Mutating an antibody against a bacterial four helix bundle protein

A protein surface that mixes charged, polar and greasy side chains poses a chemical problem: a binder must cover the greasy parts while compensating each polar group for the water it displaces. Here that surface belonged to a bacterial four helix bundle protein, and the binder was an antibody Fv. All structures and binding outcomes were predicted by computation, and none was measured.

Target sequence: MTNDPQKRDWNLEGYYEIGETISVVSELDGRKVTNFKDLWVWKTGMELVKPIYTVTRKLPKEELYGLSSQLRRAVVSVPSNIAEGWGRNKKGYLLLGLSYSRGSLHEIETQLLACVELEFLTQEDIQPLLDKIAGISTGLLRFMNNLEANR

Starting antibody: VH: EVQLVESGAEVKKPGASVKVSCKASGYTFTNHYMHWVRQAPGQRLEWMGWISPNNGKTKYSQKFQDRVTITRDTSASTAYMELSSLRSEDTAIYYCARTPSLEEWFLISGSGFILHYWGQGTLVTVSS VL: QSALTQPASVSGSPGQSITISCTGTSSDFGLDLFISWFQQHPGKAPKLMLYDDSKRPSGVSSRFSGSKSGNTASLTISGLQAEDEADYYCSSDDDDLIIVFGGGTKLTVL

In silico complex, binder last:
């Protein structure tokens, strides 16, 4: 569509709709960024998967198809919704994917708190997870708000 | 090379207004948020607000929202901060500071408010 | 409202490691999730030393490292040098797209 180098910096609608490969070198650390796997929100969502699976192994076996299954499904949805939104290559779909991912984080938080209420886990067991969930959720919200502010 | 060059020092009387400029070069002005931060002598850094130069939207610190106006002129690649109803405690150095691009923030970091490049600062003195 | 508390001063000798703390003063410190650290020499603008709690921009020495645990973020400077003598500020941003700075810490190299 265009060879103007300035149009490669940020043009959410044109950038995603015309399919041109994005190659961004970070001014902060020099990293090259080319796909959804480079997104901070996707990376941090993926980093949450293993700790959640680990903590669910502490739940009673009776919860295999209950809270364990729900937590595992919700945590996988976090990065999955980001990847899906990215793959649809339009700002509206990206915003929707980010929104669903943030909803999944709230679901995980609720289910972890329920685990403490039911005495399956302690507050100490879940606090590091809650801190990471809060970080990702805040980052998603700020990202979504920035996309809306630059509409 | 990224540069942020601020306007010269100002001396004002209480009740007046001051408008500080920040001329940007070396990058695409509309792709990066611009922030204003002040520092009174011997005091902490104090965030005042930001502007998105792309569309002119702003956000202000609650402390300053009634007295500060941040604007930009995209044709001149310049941001402005105007502070009205000046008081002696407004004596400070006023900095502009720029974030990484929206594209970098979107792709790399969950924080878009990494103040990477700073102007040299503008001293505003308010004296009776 | 979030607030960030830093010690007023710290000191160390050349070659030592020192740590500067930045502590949230509310139960919402987790909402200040991305801590930046700035170095400021007298008469100069602040310089970004760390972002996202522990990441270094290109050109910042690996002697500067960061961490965050619970309600406290830390900047650690190893192999202390005379030029490290400066004021250091932490900052955070929140989901309302505002920035808060800590009160600053004067580092003296003895």
């Amino acid at each position: 569509m265009t060879n103007d180098p300035q149009k490669r910096d940020w043009n959410l609608e044109g950038y995603y709709e015309i399919g041109e490969t994005i190659s961004v070198v970070s001014e902060l650390d020099g990293r090259k960024v080319t796909n959804f796997k480079d997104l901070w929100v996707w990376k941090t969502g993926m980093e949450l998967v293993k700790p959640i699976y680990t903590v669910t192994r502490k739940l009673p076996k009776e919860e295999l198809y209950g809270l364990s299954s729900q937590l595992r499904r919700a945590v996988v949805s976090v990065p999955s919704n980001i990847a899906e939104g990215w793959g649809r290559n339009k700002k509206g779909y990206l915003l929707l994917g980010l929104s669903y991912s943030r909803g999944s984080l709230h679901e995980i938080e609720t289910q972890l708190l329920a685990c403490v209420e039911l005495e399956f886990l302690t507050q100490e067991d879940i606090q590091p997870l809650l801190d990471k969930i809060a970080g990702i959720s805040t980052g998603l919200l700020r990202f979504m708000n920035n996309l809306e502010a630059n509409r | 090379e990224v540069q942020l060059v601020e306007s010269g020092a100002e001396v004002k009387k209480p009740g007046a207004s001051v408008k500080v400029s920040c001329k940007a070069s070396g990058y695409t002005f509309t792709n990066h948020y611009m922030h204003w931060v002040r520092q009174a002598p011997g005091q902490r850094l104090e965030w005042m607000g930001w502007i998105s130069p792309n569309n002119g939207k702003t956000k202000y610190s609650q402390k300053f929202q009634d007295r500060v106006t941040i604007t930009r002129d995209t044709s001149a690649s310049t941001a402005y901060m105007e502070l009205s109803s000046l008081r002696s405690e407004d004596t400070a150095i006023y900095y502009c500071a720029r974030t990484p691009s929206l594209e970098e923030w979107f792709l790399i970091s969950g924080s878009g408010f990494i103040l990477h490049y700073w102007g040299q600062g503008t001293l505003v003195t308010v004296s009776s | 409202q979030s607030a960030l508390t830093q010690p007023a001063s710290v000191s160390g000798s050349p070659g030592q490691s020192i740590t500067i703390s930045c502590t949230g003063t509310s139960s919402d410190f987790g909402l200040d999730l991305f801590i930046s650290w700035f170095q400021q020499h007298p008469g100069k603008a602040p310089k970004l030393m760390l972002y996202d709690d522990s990441k270094r921009p290109s050109g910042v020495s690996s002697r500067f490292s960061g961490s965050k645990s619970g309600n406290t973020a830390s900047l650690t400077i190893s192999g202390l040098q005379a030029e490290d003598e400066a004021d250091y500020y932490c900052s955070s941003d929140d989901d309302d797209l505002i920035i808060v700075f800590g009160g600053g810490t004067k580092l003296t190299v003895l």

Numbering is sequential along each chain, and residues not labelled heavy-chain or light-chain belong to the target. The starting antibody, which could not be placed reliably on the target, served as the initial working design.

The first design carried heavy-chain I108L + light-chain L97N, at positions with no assignable contacts. It was predicted to be no more or less sticky toward the target. Its placement remained uncertain, and neither mutation was kept.

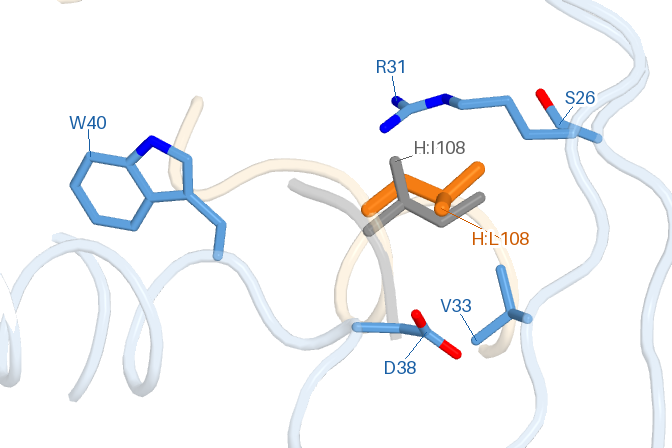
Heavy-chain I108L near target Ser26, Arg31 and Val33, with the old side chain gray, the new one orange and target residues blue. Each close-up shows one of several predicted models, with close polar atoms joined by dashes; the text follows the consensus of the predictions, so the two can differ.

Heavy-chain S52N + light-chain D95A likewise changed residues without known partners. Predicted affinity rose sharply, and this became the working design. In the now defined complex, heavy-chain Asn52 hydrogen-bonded to Asn150 and the Ala149 backbone, while light-chain Ala95 lay against Leu141 and Arg142, its backbone bonding to Asn145. Adding an amide and removing a charge beside leucine may both have helped, but their contributions were not separated.

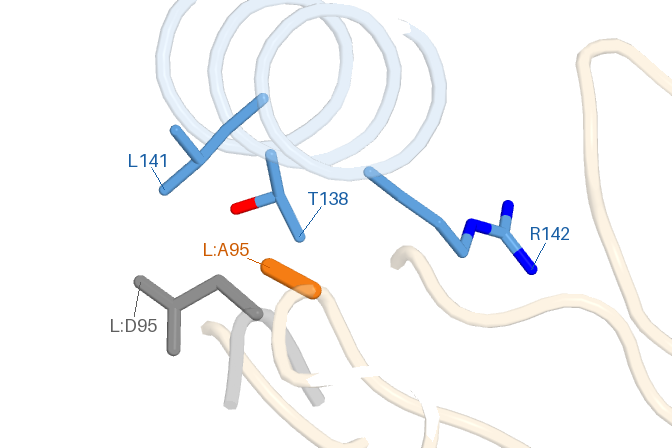
Light-chain D95A with target Thr138, Leu141 and Arg142.

Heavy-chain E104T + L107Y replaced a glutamate that hydrogen-bonded to Ser26 and neighboring backbone, close to the like-charged Glu27, and a leucine touching Val24 and Val33. The predicted effect was strongly favorable, and both were kept. The threonine touched Val24, while the tyrosine nestled among Val33, Leu39, Trp86 and Phe143 and paired its backbone with that of Trp40. Heavy-chain Glu103 also gained a salt bridge to Lys91. Filling the hydrophobic pocket plausibly helped, although neither mutation was tested alone.

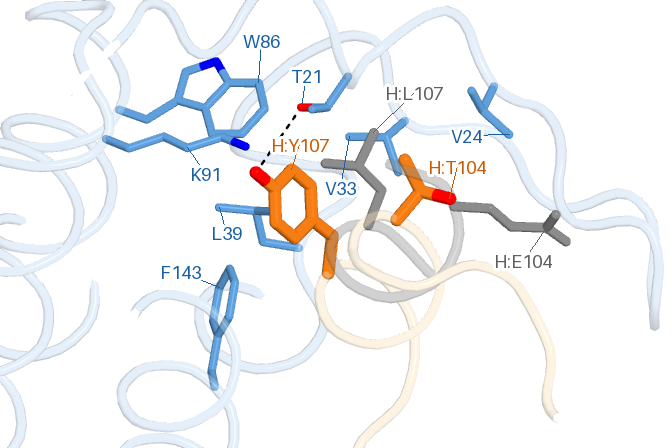
Heavy-chain E104T + L107Y with target Val24, Val33, Leu39, Trp86 and Phe143.

Heavy-chain T104E + F106M altered the threonine on Val24 and a phenylalanine resting against Arg142 and Asn146. This variant was predicted to associate far less readily than the working design. The glutamate returned beside Glu27, the methionine met Phe143 and Leu147, and the Lys91 salt bridge disappeared. Either charge repulsion or loss of the ring could have unsettled the loop.

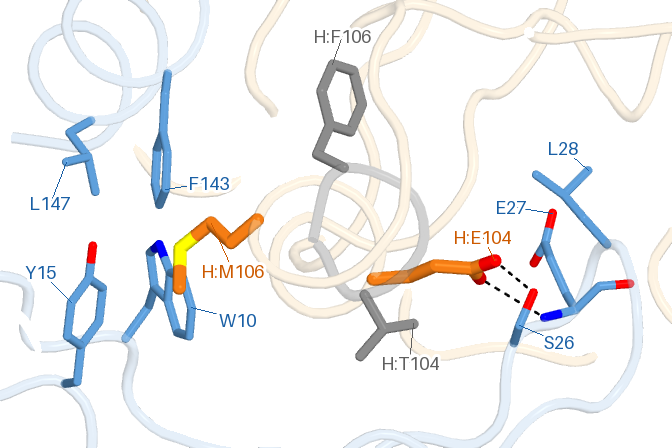
Heavy-chain T104E + F106M with target Ser26, Glu27, Phe143 and Leu147.

Heavy-chain F106I changed only the ring lying on Arg142 and Asn146. The antibody was expected to bind less tightly. Isoleucine found no lasting partner, the binder shifted, and the Lys91 salt bridge and a backbone bond from heavy-chain Leu102 to Asn146 were lost. A flat ring apparently supported this loop better than a branched side chain.

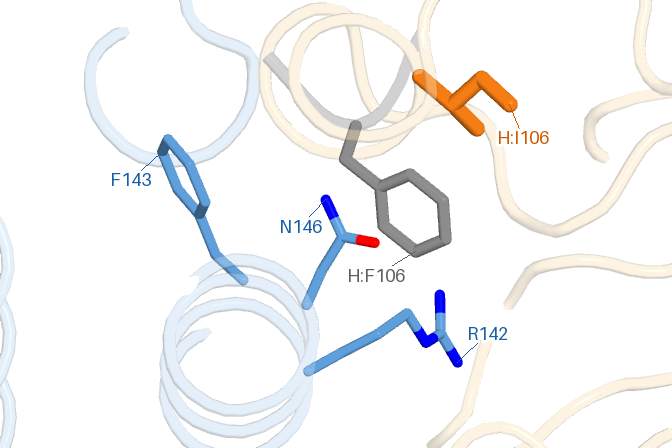
Heavy-chain F106I with target Arg142, Phe143 and Asn146.

Light-chain D52V + A95W replaced an aspartate salt-bridged to Arg31 and the alanine contacting Leu141 and Asn145. In the prediction, this binder greatly underperformed the working design. Tryptophan preserved the alanine's contacts, but valine made none that persisted, and heavy-chain Phe106 left Arg142. The missing charge pair was a likely cause, though the added bulk could have contributed.

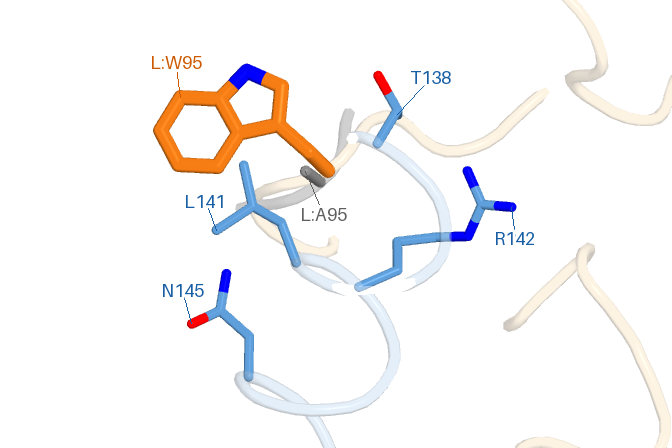
Light-chain A95W with target Leu141, Arg142 and Asn145.

Light-chain L33Y + Y51K changed a leucine on Thr138 and a framework tyrosine that touched Leu28 and hydrogen-bonded to Asp29. The pair rendered the modelled binder much less sticky. The new tyrosine still reached Thr138, but the lysine engaged nothing steadily and the antibody shifted. Lysine probably could not replace a residue offering both a ring and a hydroxyl, although its effect was not isolated.

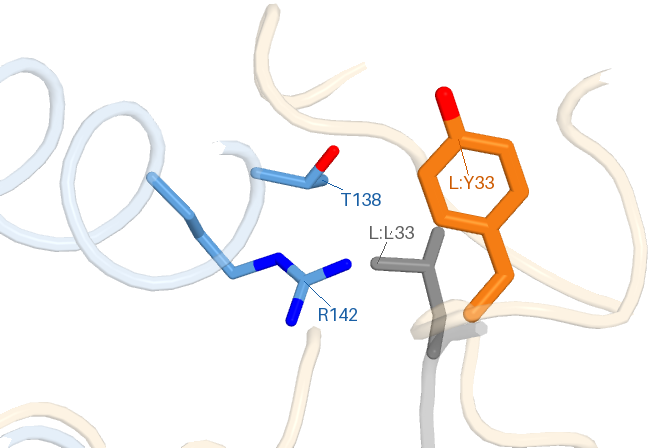
Light-chain L33Y with target Thr138 and Arg142.

Light-chain D32E lengthened an aspartate that only grazed Gly135. Predicted affinity stayed about where it was, so the working design stood. The glutamate reached Thr138 as light-chain Leu33 lost it, suggesting that one contact had simply replaced another.

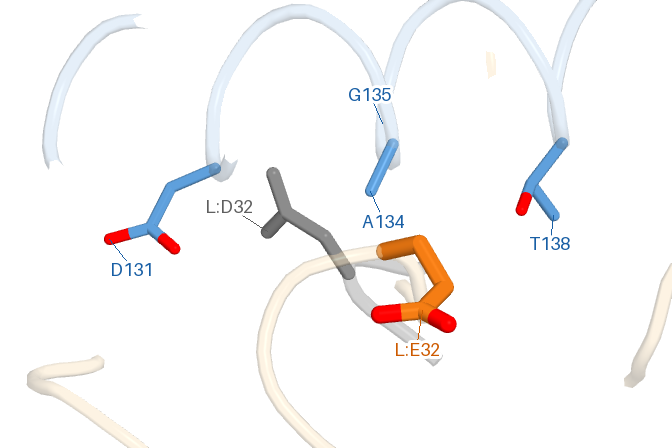
Light-chain D32E with target Gly135 and Thr138.

Heavy-chain W105E replaced a tryptophan lying across Ser26 and Leu28. The computed effect was favorable, and the mutation joined the working design. The glutamate hydrogen-bonded to Ser26, while Glu27 gained packing from heavy-chain Pro100 and a hydrogen bond from heavy-chain His116. A smaller, polar side chain may have let the loop settle better along this edge.

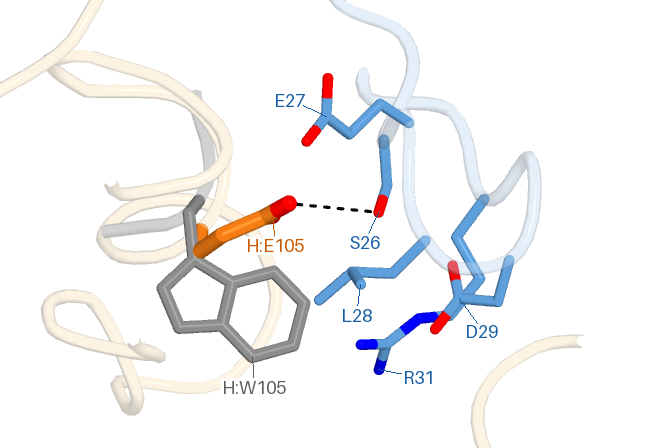
Heavy-chain W105E with target Ser26, Glu27 and Leu28.

Heavy-chain I114T altered an isoleucine touching Leu28. The variant was predicted to associate about as readily as the working design and was not retained. Threonine kept the contact, so a smaller branched residue seemed sufficient.

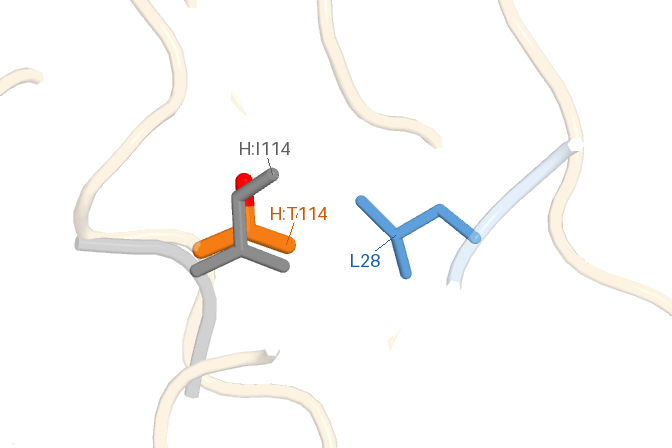
Heavy-chain I114T with target Leu28.

Heavy-chain G110K + light-chain L97Y replaced a glycine whose backbone bonded to Arg142 and a leucine against Asn145. Binding was expected to be far less tight. The antibody shifted, placing the lysine on Trp40 and the tyrosine on Arg142, and heavy-chain Tyr33 lost its hydrogen bonds to Asn146 and Asn150. One or both larger side chains may have pushed it out of register with the helix.

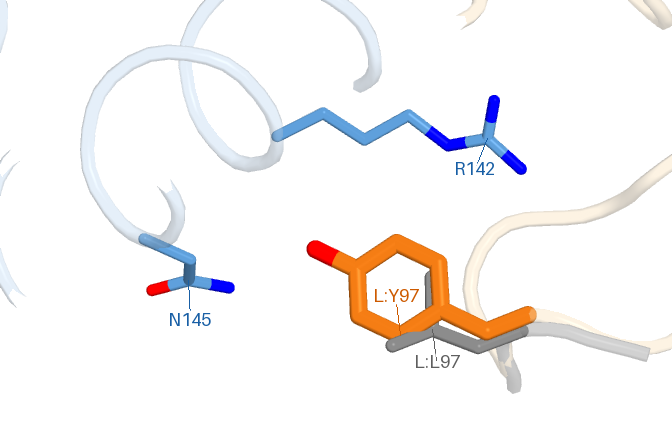
Light-chain L97Y with target Arg142 and Asn145, the old binder superimposed on the new pose.

Heavy-chain T99R + S111T changed residues that merely brushed Glu27 and Arg142, respectively. This binder fell far short of the working design in the prediction and could no longer be placed reliably. Those faint contacts did not explain so large a loss.

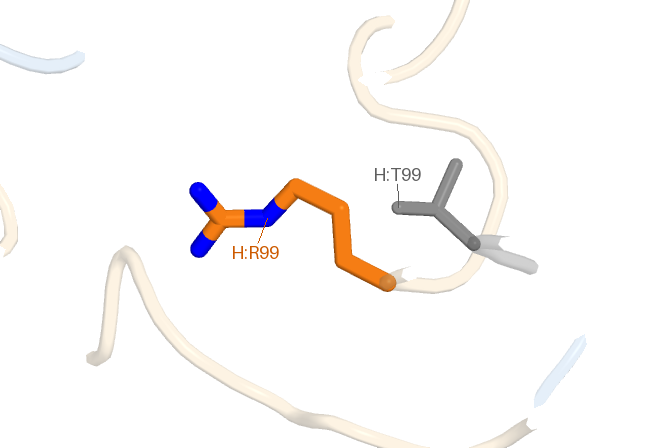
Heavy-chain T99R in close-up.

Heavy-chain T104E + light-chain D94T replaced the threonine on Val24 and an aspartate at the fringe of Arg142. The modelled binder was about as sticky as before, and the pair was set aside. The new threonine remained marginal, and this time the glutamate lay on Val24 instead of beside Glu27. Its acceptability therefore seemed to depend on the surrounding loop.

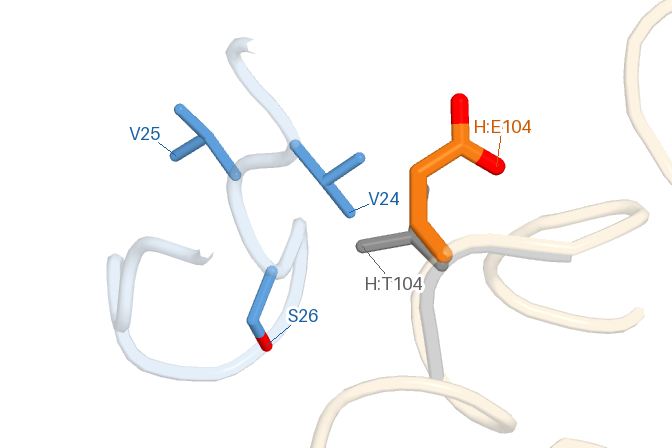
Heavy-chain T104E with target Val24, Val25 and Ser26.

Heavy-chain E103S + I114W changed the glutamate that paired with Lys91 and touched Asn150, along with the isoleucine on Leu28. Predicted affinity fell steeply. Serine only skimmed Val24, and although tryptophan still met Leu28, heavy-chain Pro100 and His116 lost hold of Glu27. The broken salt bridge, crowding by tryptophan, or both could have been responsible.

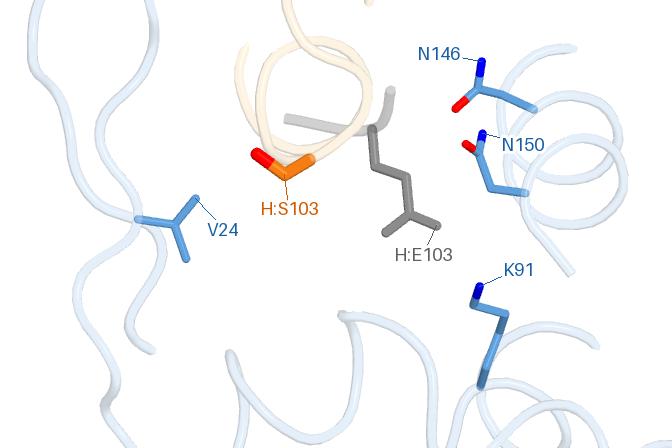
Heavy-chain E103S with target Val24, Lys91 and Asn150.

Heavy-chain Y107W + light-chain K55S replaced the tyrosine in the hydrophobic pocket and a lysine against the like-charged Arg31. The computed effect was essentially null, and neither was kept. Tryptophan reproduced the tyrosine's contacts, while serine had no steady partner. The pocket apparently accepted either large aromatic residue.

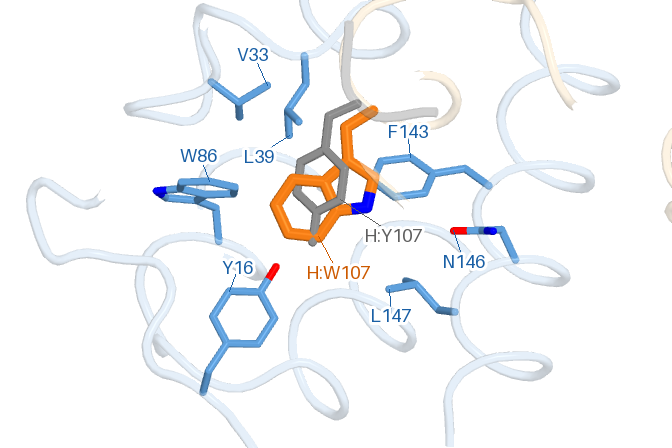
Heavy-chain Y107W with target Val33, Leu39, Trp86 and Phe143.

Heavy-chain Y33L replaced the tyrosine hydrogen-bonded to Asn146 and Asn150. The variant was predicted to associate much less readily than the working design. Leucine made no lasting contact, and heavy-chain Trp50 left Ala149. These asparagines probably needed the reach and hydroxyl that tyrosine supplied.

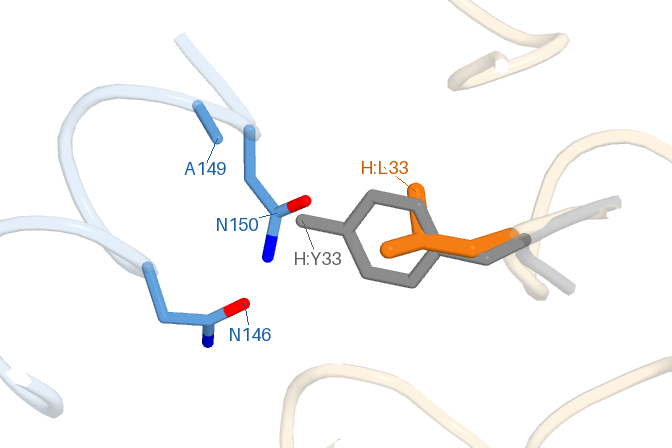
Heavy-chain Y33L with target Asn146, Ala149 and Asn150.

The best design overall carried heavy-chain S52N + E104T + W105E + L107Y and light-chain D95A. It had a confidently modelled interface and was predicted to bind far better than the starting antibody.

Final sequence: VH: EVQLVESGAEVKKPGASVKVSCKASGYTFTNHYMHWVRQAPGQRLEWMGWINPNNGKTKYSQKFQDRVTITRDTSASTAYMELSSLRSEDTAIYYCARTPSLETEFYISGSGFILHYWGQGTLVTVSS VL: QSALTQPASVSGSPGQSITISCTGTSSDFGLDLFISWFQQHPGKAPKLMLYDDSKRPSGVSSRFSGSKSGNTASLTISGLQAEDEADYYCSSDDADLIIVFGGGTKLTVL

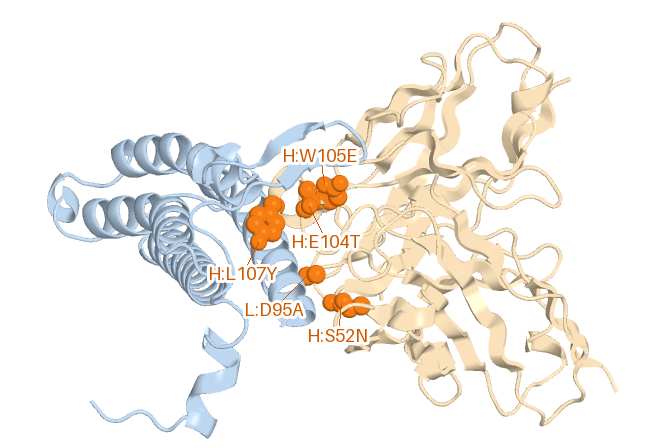
The final complex, with the target pale blue, the binder pale orange and side chains differing from the start as orange spheres.

Taken together, the predictions favored a large aromatic residue at heavy-chain position 107, in the pocket of Val33, Leu39, Trp86 and Phe143, and phenylalanine at heavy-chain 106 against Arg142 and Asn146. Around this core they favored polar partners: heavy-chain Tyr33 and Asn52 for the end of the last helix, heavy-chain Glu105 for Ser26, and light-chain Tyr51 for Asp29. The preferred design also paired heavy-chain Glu103 with Lys91 and light-chain Asp52 with Arg31, and set the small, neutral light-chain Ala95 against Leu141. Of these preferences, only those at heavy-chain 33, 105 and 106 rested on single mutations.

The predictions disfavored aliphatic replacements for the rings at heavy-chain 33 and 106. They also disfavored paired mutations that removed either salt bridge, enlarged heavy-chain Gly110 and light-chain Leu97, or enlarged heavy-chain Thr99 and Ser111.